# Shaping a nanobody interface on the antiterminator LicT

The target was LicT from Dorea, a transcription antiterminator; the sequence used may represent a single domain.

Target sequence: MHIVSAELGNGSNVDVNKITKLINAVLQIVRIHFKIEFNEKSISYERFLTHLKFFATRVFDNTIYQDSMQEIYKVLIEENEYAYSGVRKIVEYIEKQYSYKLTIDERLYLLIHIKRILDEQSE

The binder was a nanobody (VHH) of 117 residues.

Starting sequence: EVQLVESGGGLVQPGGSLRLSCAASGGDSDMDNVGWFRQAPGKEREFVAAIFLTLGSTAYADSVKGRFTISADNSKNTAYLQMNSLKPEDTAVYYCAKLREDGRYDWGQGTLVTVSS

Folding the sequences together gives this model.
Amino acid sequence: MHIVSAELGNGSNVDVNKITKLINAVLQIVRIHFKIEFNEKSISYERFLTHLKFFATRVFDNTIYQDSMQEIYKVLIEENEYAYSGVRKIVEYIEKQYSYKLTIDERLYLLIHIKRILDEQSE
Amino acid sequence: EVQLVESGGGLVQPGGSLRLSCAASGGDSDMDNVGWFRQAPGKEREFVAAIFLTLGSTAYADSVKGRFTISADNSKNTAYLQMNSLKPEDTAVYYCAKLREDGRYDWGQGTLVTVSS
Repeated sequence: MHIVSAELGNGSNVDVNKITKLINAVLQIVRIHFKIEFNEKSISYERFLTHLKFFATRVFDNTIYQDSMQEIYKVLIEENEYAYSGVRKIVEYIEKQYSYKLTIDERLYLLIHIKRILDEQSE
Repeated sequence: EVQLVESGGGLVQPGGSLRLSCAASGGDSDMDNVGWFRQAPGKEREFVAAIFLTLGSTAYADSVKGRFTISADNSKNTAYLQMNSLKPEDTAVYYCAKLREDGRYDWGQGTLVTVSS
């Protein structure tokens, strides 16, 4: 992740290093928990990385988004428990490591991305 | 940035039906994760229905279950809300919304549904 530092100066180098560390930790959690290897050329992996960059930024800026999907969250978890087990590992890690409480929408987005990646593994 | 345009609103009698459309264009315009929300005058916006194609799931607010059906057609980048057995309390501006990768929502401008009593 070399490109971003050239645009933002010294502050961006520190932010990029923290963002990269968080992203790599989340990717490792997914790899180990589901016993998979990412296809780093896939569109699903690129979309997951893009989401993780925005997610990491929110963790370090403590930005709070409005939750819009609260009514449906329980149903989506029940229908996707295997993928959500990975989301739980990520939630536990982020809350412990960064004292950041994920919103319901943030958990849903992780579920969507993980489900997409897991579906590609059975192809 | 994606643009969302709702259509299909109008005036309808109680018991009638309407089909709303939400067309996406620009940026990331797929309809994998789309919701419908509504706001009546003087009230807070409330959730109506959502479709999550990746999860294979749909969900509905209790007030519309059995009457409303959400669907999406990715070949047209369009989501639909079929509204049947309409009641006066369904009167609202209906908005579609799409989840962005940055965790925010893209919102349409809304389409008015009026159920006369």

The site was largely helical. It combined a hydrophobic surface (Met69, Ile72, Leu76, Ile112), aromatic side chains (His51, Phe54, Tyr73, Tyr109) and charges of both signs (Arg47, Arg58, Asp105, Glu106, Arg116). The starting nanobody met it with all three CDR loops and part of its framework. Residues are numbered sequentially along each chain, without an antibody numbering scheme.

All structures here were modelled, and every stated effect on binding came from a computed interface score rather than an experiment. In each round, a script introduced one mutation into the best design so far.

## 1. Tyr105→Ile

This CDR3 mutation underperformed the starting design in silico. The binder's tyrosine had rested against target Ser68 and Met69 and hydrogen-bonded to target Asp105. Isoleucine cannot form that side-chain bond, which may explain the loss, but the mutant's pose was too uncertain to interpret. Tyrosine stayed.

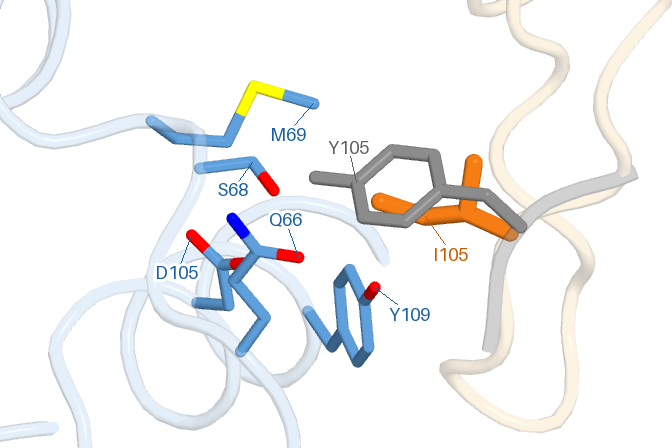
Tyr105→Ile near target Ser68, Met69 and Asp105, with the old side chain gray, the new one orange and target residues blue, as in the other close-ups. The close-ups each come from a single predicted structure, whose polar contacts are dashed; only those that persist from model to model count as bonds in the text.

## 2. Asn33→Val

Valine at this CDR1 position was level with asparagine by the score and was not adopted. Asn33 had only grazed target Tyr109 and Ile112, and valine was similarly remote from Met69 and Ile112. The backbone hydrogen bond from binder Leu99 to target Tyr109 disappeared without evident cost.

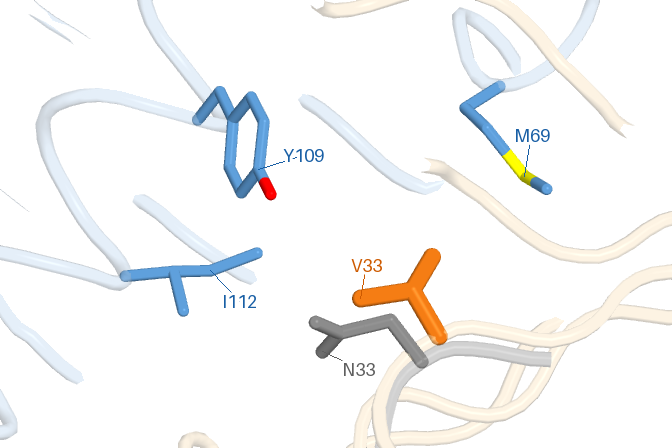
Asn33→Val with target Met69, Tyr109 and Ile112.

## 3. Phe52→Tyr

Adding a hydroxyl to this CDR2 ring made no appreciable difference in silico, so phenylalanine remained. Phe52 had nestled among target Met69, Ile72, Leu76, Leu108 and Ile112, and tyrosine retained all but Leu108. The patch apparently accepted either ring, and the hydroxyl found no partner.

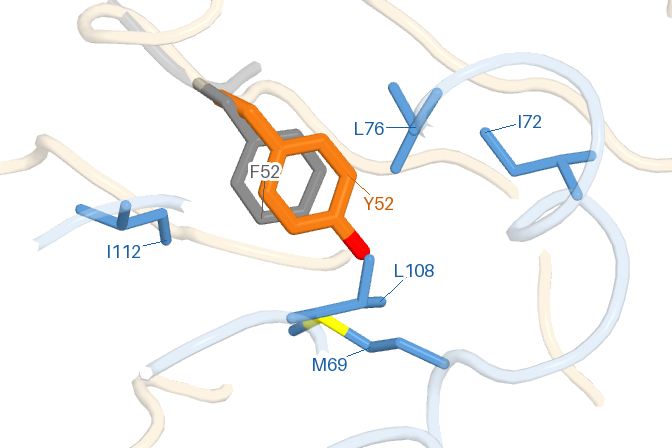
Phe52→Tyr among target Met69, Ile72, Leu76, Leu108 and Ile112.

## 4. Ala59→Phe

The score did not separate this CDR2 mutant from the starting design, which was kept. Alanine had touched target Ile72, while phenylalanine also reached Val75 and Leu76. Losses elsewhere, including the contact between binder Phe52 and target Leu108, may have cancelled the added hydrophobic coverage.

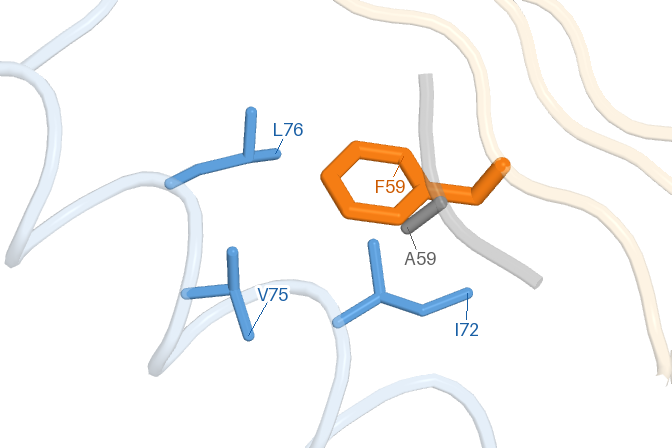
Ala59→Phe beside target Ile72, Val75 and Leu76.

## 5. Leu99→Tyr

Tyrosine at this CDR3 position outperformed leucine in silico, and the mutant became the best design so far. Both side chains leaned on target Tyr109, although leucine's backbone hydrogen bond to it was lost. Binder Phe37 gained contact with target Met69, and binder Tyr105 settled against target Asp105. A longer side chain with a polar tip may have better suited the charged surroundings of Tyr109.

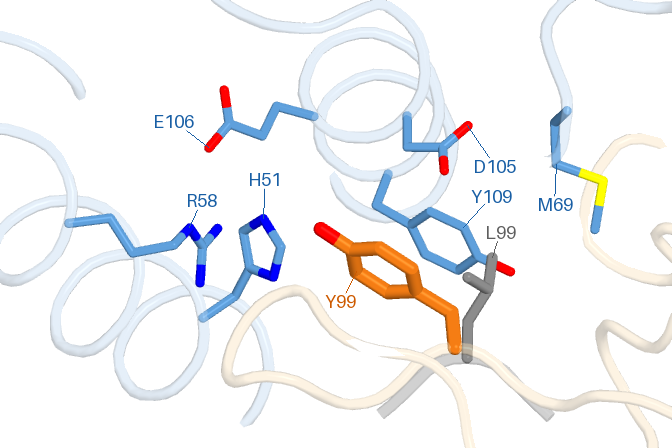
Leu99→Tyr with target Arg58, Asp105, Glu106 and Tyr109.

## 6. Gly103→Leu

By the score, this CDR3 mutant was inferior to the Tyr99 design and was set aside. Glycine had merely skirted target Arg58 and Tyr65, whereas leucine engaged His51, Arg58, Asp105, Glu106 and Tyr109. However, the binder's framework lost Phe37's contacts with target Ser68 and Met69, and Phe47's with Glu71. Filling this space seemingly came at the framework's expense.

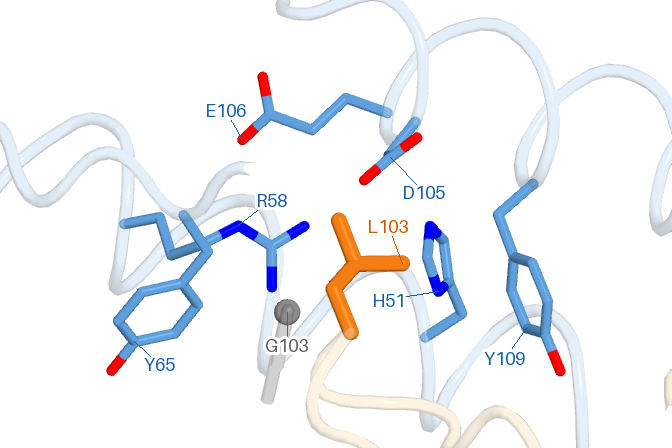
Gly103→Leu amid target His51, Arg58, Asp105, Glu106 and Tyr109.

## 7. Asn33→Val

Repeated alongside Tyr99, this mutation underperformed in silico and was dropped. Asn33 now lay firmly against target Tyr109 and Ile112, which valine hardly reached. Binder Phe37 also left target Met69. These losses apparently outweighed a salt bridge gained between binder Glu101 and target Arg47.

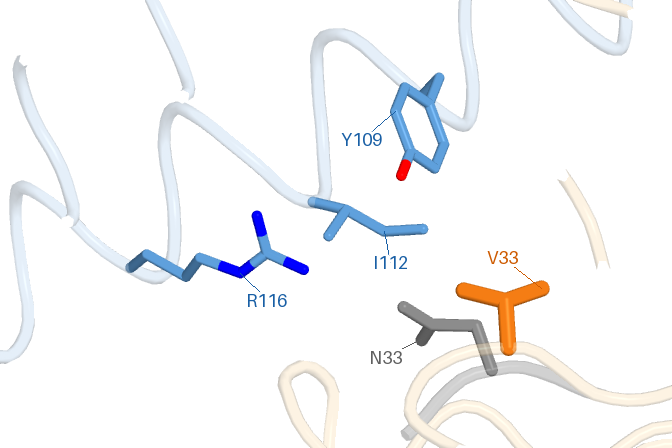
Asn33→Val near target Tyr109, Ile112 and Arg116.

## 8. Arg100→Gly

Removing this CDR3 side chain left the score essentially unchanged, and arginine was retained. Neither residue made a lasting contact with the target. Nearby contacts were traded, with binder Ala50 replacing Phe37 against target Met69, to no apparent net effect.

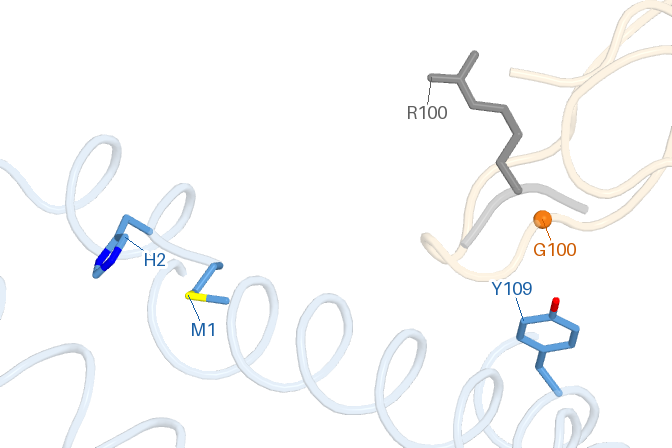
Arg100→Gly with target Met1, His2 and Tyr109.

## 9. Asp102→Leu

This CDR3 mutant was markedly inferior by the score and was discarded. Aspartate had lain against target Phe54 and formed a backbone hydrogen bond with Arg58. Leucine merely touched Arg58, and binder Tyr105 lost its hydrogen bond to target Asp105. A short acidic residue probably suited the arginine's neighborhood better and helped position the loop.

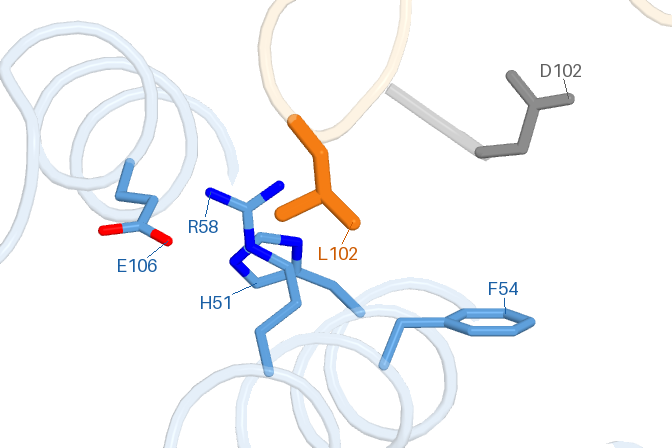
Asp102→Leu near target Phe54 and Arg58, with the old binder laid onto the new pose.

## 10. Gly103→Ile

Isoleucine underperformed glycine in silico, leaving the Tyr99 design in place. It pressed against target Arg58, Tyr65 and Tyr109, where glycine had made little contact. Binder Phe37 again lost target Met69, and binder Glu101 exchanged a side-chain hydrogen bond to His51 for a backbone one. In this version of the loop, bulk at position 103 seemed to disturb other contacts.

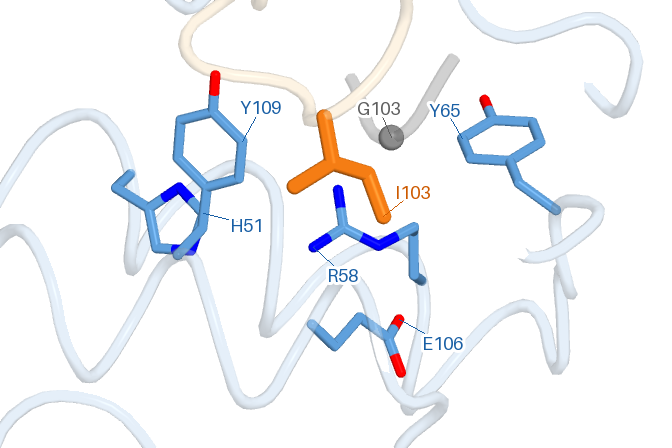
Gly103→Ile with target His51, Arg58, Tyr65 and Tyr109.

## 11. Tyr99→Arg

Arginine outperformed tyrosine in silico by a wide margin, giving a new best design so far. It kept the contact with target Tyr109 while the interface shifted: binder Phe47 met target Met69, Phe52 moved from Met69 to Tyr73, and Glu101 reached Thr50. Its positive charge plausibly complemented nearby target Asp105 and Glu106, although no salt bridge to either appeared in this model.

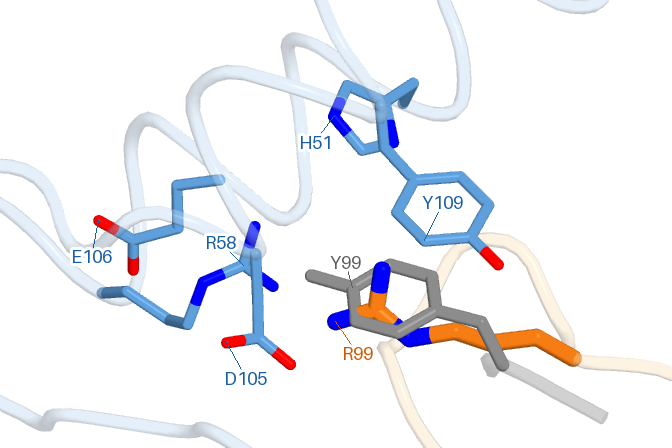
Tyr99→Arg with target Asp105, Glu106 and Tyr109.

## 12. Asn33→Val

With Arg99 present, valine was far inferior by the score, and Asn33 stayed. Asparagine had only brushed target Tyr109, Ile112 and Arg116, while valine made firm contact with Tyr109, so local packing did not explain the result. The cost may have come from reversing the previous round's shift, as the binder's new contacts with target Met69, Tyr73 and Thr50 were undone.

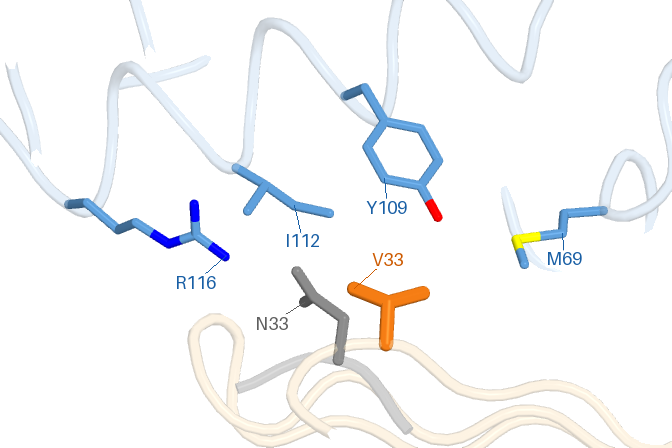
Asn33→Val with target Met69, Tyr109, Ile112 and Arg116.

## 13. Arg100→Gly

In the Arg99 design, this mutation underperformed in silico and was not kept. Again neither residue held onto the target. However, binder Arg99 now lay near the like-charged target Arg58, and binder Phe52 lost Tyr73. Glycine's flexibility may have let CDR3 slip, which would matter more with a charged neighbor to place.

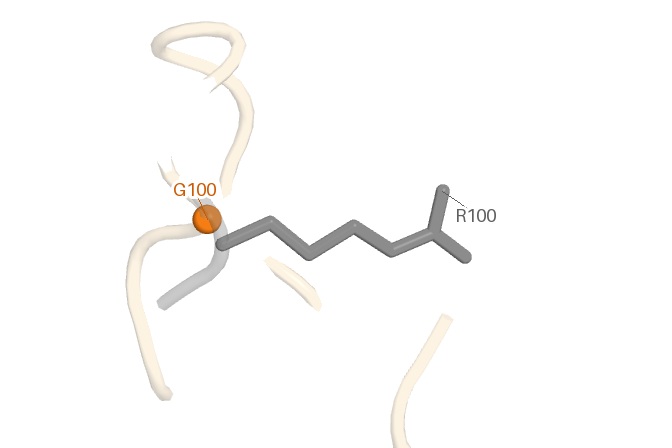
Arg100→Gly, with no target residue close enough to be drawn.

## 14. Phe52→Leu

The leucine mutant proved greatly inferior by the score and was rejected. Phenylalanine had contacted target Tyr73 and Leu76. Leucine spread over Ile72, Leu76, Leu108 and Ile112 but missed Tyr73, while binder Glu101 lost packing against target Thr50 and His51. Since tyrosine had been tolerated earlier, the position seemed to need an aromatic ring beyond mere hydrophobicity.

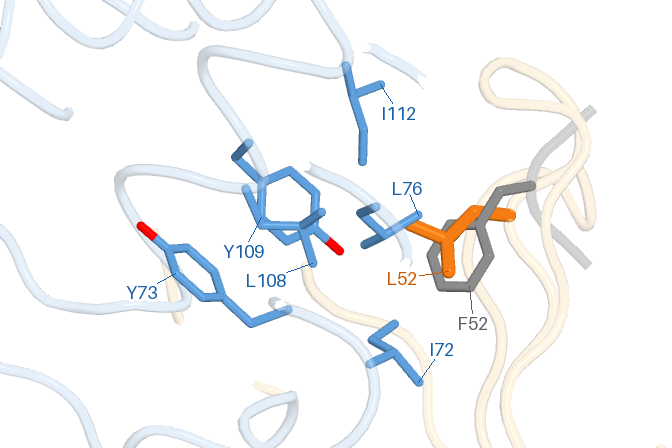
Phe52→Leu among target Ile72, Tyr73, Leu76, Leu108 and Ile112.

## 15. Gly103→Leu

This time leucine was superior by the score, and the mutant became the best design so far. Where glycine had no stable contact, leucine reached target His51, Arg58, Asp105, Glu106 and Tyr109, just as in round 6. Now, however, binder Arg99 gained a salt bridge to target Asp105 and a hydrogen bond to Tyr73, although binder Ser57 lost its bond to Glu79. Leucine probably helped seat the arginine, a benefit unavailable with Tyr99.

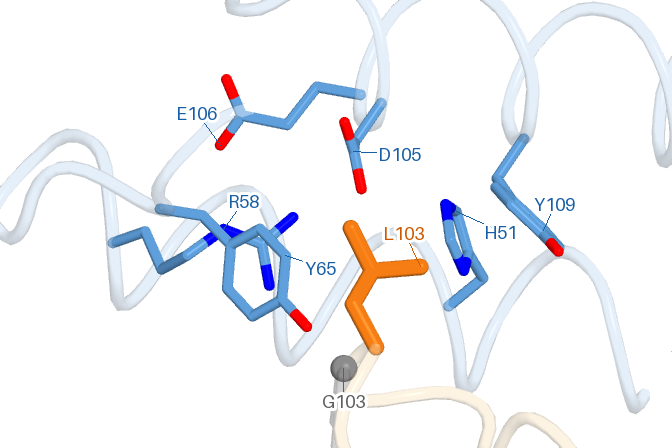
Gly103→Leu beside target His51, Arg58, Asp105, Glu106 and Tyr109.

## 16. Leu55→Trp

Tryptophan at this CDR2 position underperformed badly in silico, so leucine remained. It preserved leucine's contacts with target Leu76, Ile112 and Lys115 and added Asn80 and Leu111. Yet neighboring binder Thr54 lost its hold on target Ile112 and Lys115 and its hydrogen bond to Arg116. The bulky indole appeared to have displaced a useful neighbor.

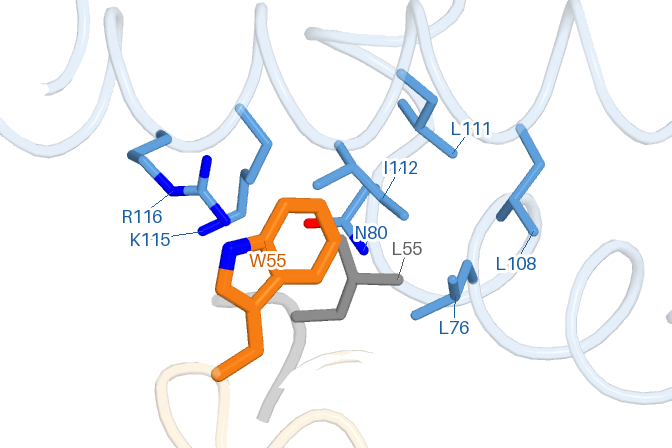
Leu55→Trp with target Leu76, Asn80, Ile112, Lys115 and Arg116.

## 17. Arg99→Glu

Reversing this charge gave a design that was sharply inferior by the score, and Arg99 was kept. Glutamate still touched target Tyr109 and even hydrogen-bonded to it, but arginine's bond to Tyr73 and salt bridge to Asp105 were gone. The carboxylate instead sat near target Asp67 and Asp105. Repulsion was the likely cause, consistent with arginine's advantage over the neutral residues tried here.

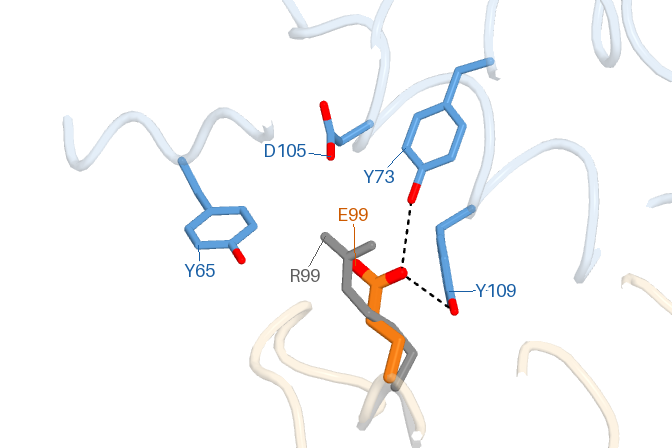
Arg99→Glu near target Tyr65, Tyr73, Asp105 and Tyr109.

## 18. Phe52→Arg

Arginine underperformed phenylalanine heavily in silico and was not carried forward. It exchanged the ring's contacts with target Tyr73 and Leu76 for one with Leu108. Binder Phe47 also lost target Ile72, and binder Arg99 lost its hydrogen bond to Tyr73. A flexible, charged side chain was presumably a poor substitute for a ring on this hydrophobic surface.

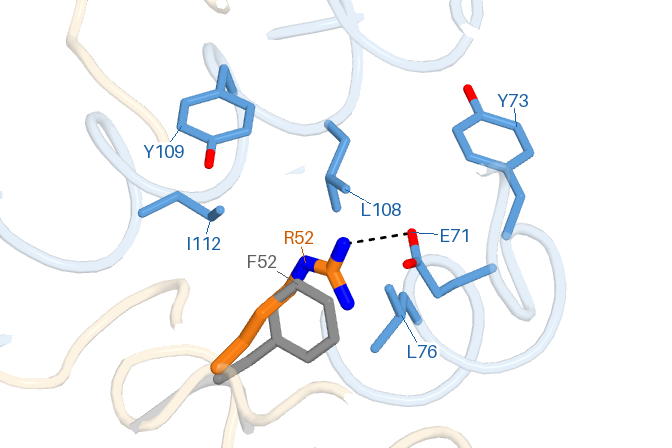
Phe52→Arg with target Tyr73, Leu76, Leu108 and Ile112.

## 19. Arg104→Tyr

This CDR3 mutant tied with the best design so far by the score and did not replace it. Tyrosine lay against target Tyr65, which arginine had only skimmed. With no other contacts changed, the added aromatic pairing seemed to contribute little.

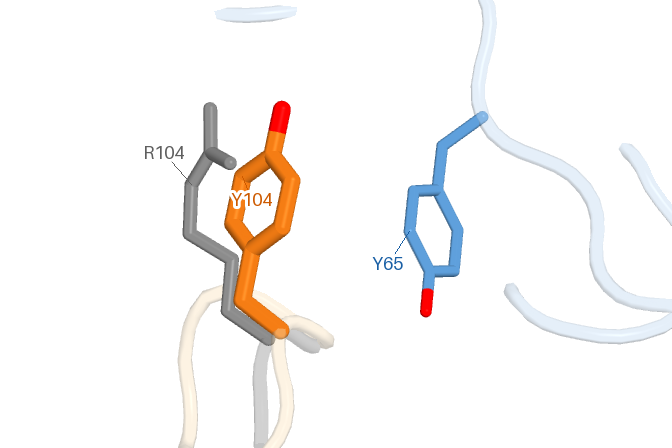
Arg104→Tyr beside target Tyr65.

## The resulting design

The best design overall carried Leu99→Arg + Gly103→Leu, with Tyr99 as an intermediate step. It far outperformed the starting nanobody in silico, and its interface was predicted with confidence.

Final sequence: EVQLVESGGGLVQPGGSLRLSCAASGGDSDMDNVGWFRQAPGKEREFVAAIFLTLGSTAYADSVKGRFTISADNSKNTAYLQMNSLKPEDTAVYYCAKRREDLRYDWGQGTLVTVSS

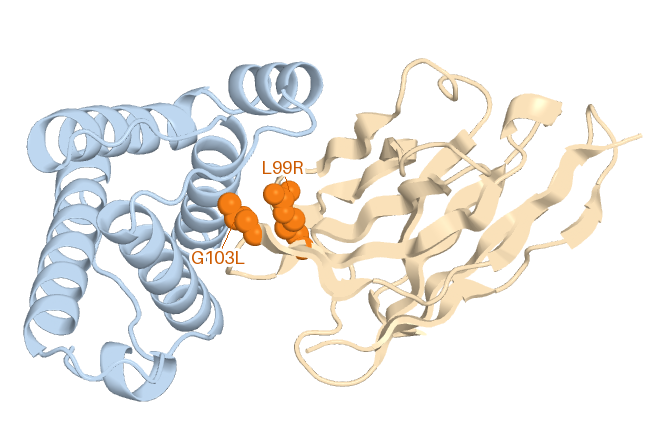
The whole final complex, with the target pale blue, the binder pale orange and the side chains that differ from the start as orange spheres.

## What the predictions favored

In CDR3, the predictions favored a long, positive side chain at binder position 99, lying along target Tyr109 and reaching Asp105 and Tyr73. Leucine at 103 helped only once that arginine was present. Asp102 against target Phe54 was worth preserving, as was Tyr105, on less certain evidence. Glu101, never mutated, contacted target Thr50, His51, Phe54 and His113.

In CDR2, the models favored an aromatic ring at 52, facing target Tyr73 and Leu76, and a moderately sized leucine at 55 that left room for Thr54 to bond to target Arg116. Framework Phe47 covered target Met69 and Ile72. In CDR1, Asp28 and Asp30 paired with target Arg47, and Asp32 with Arg116, although these aspartates went untested.

The predictions argued against an acid at binder position 99, leucine or arginine at 52, tryptophan at 55 and leucine at 102. Valine at 33 and glycine at 100 turned from harmless to costly as the interface developed, while aromatic rings at 59 and 104 brought nothing. Extra contact was not enough for this target: the predictions favored side chains that matched the local charge and kept their neighbors well placed.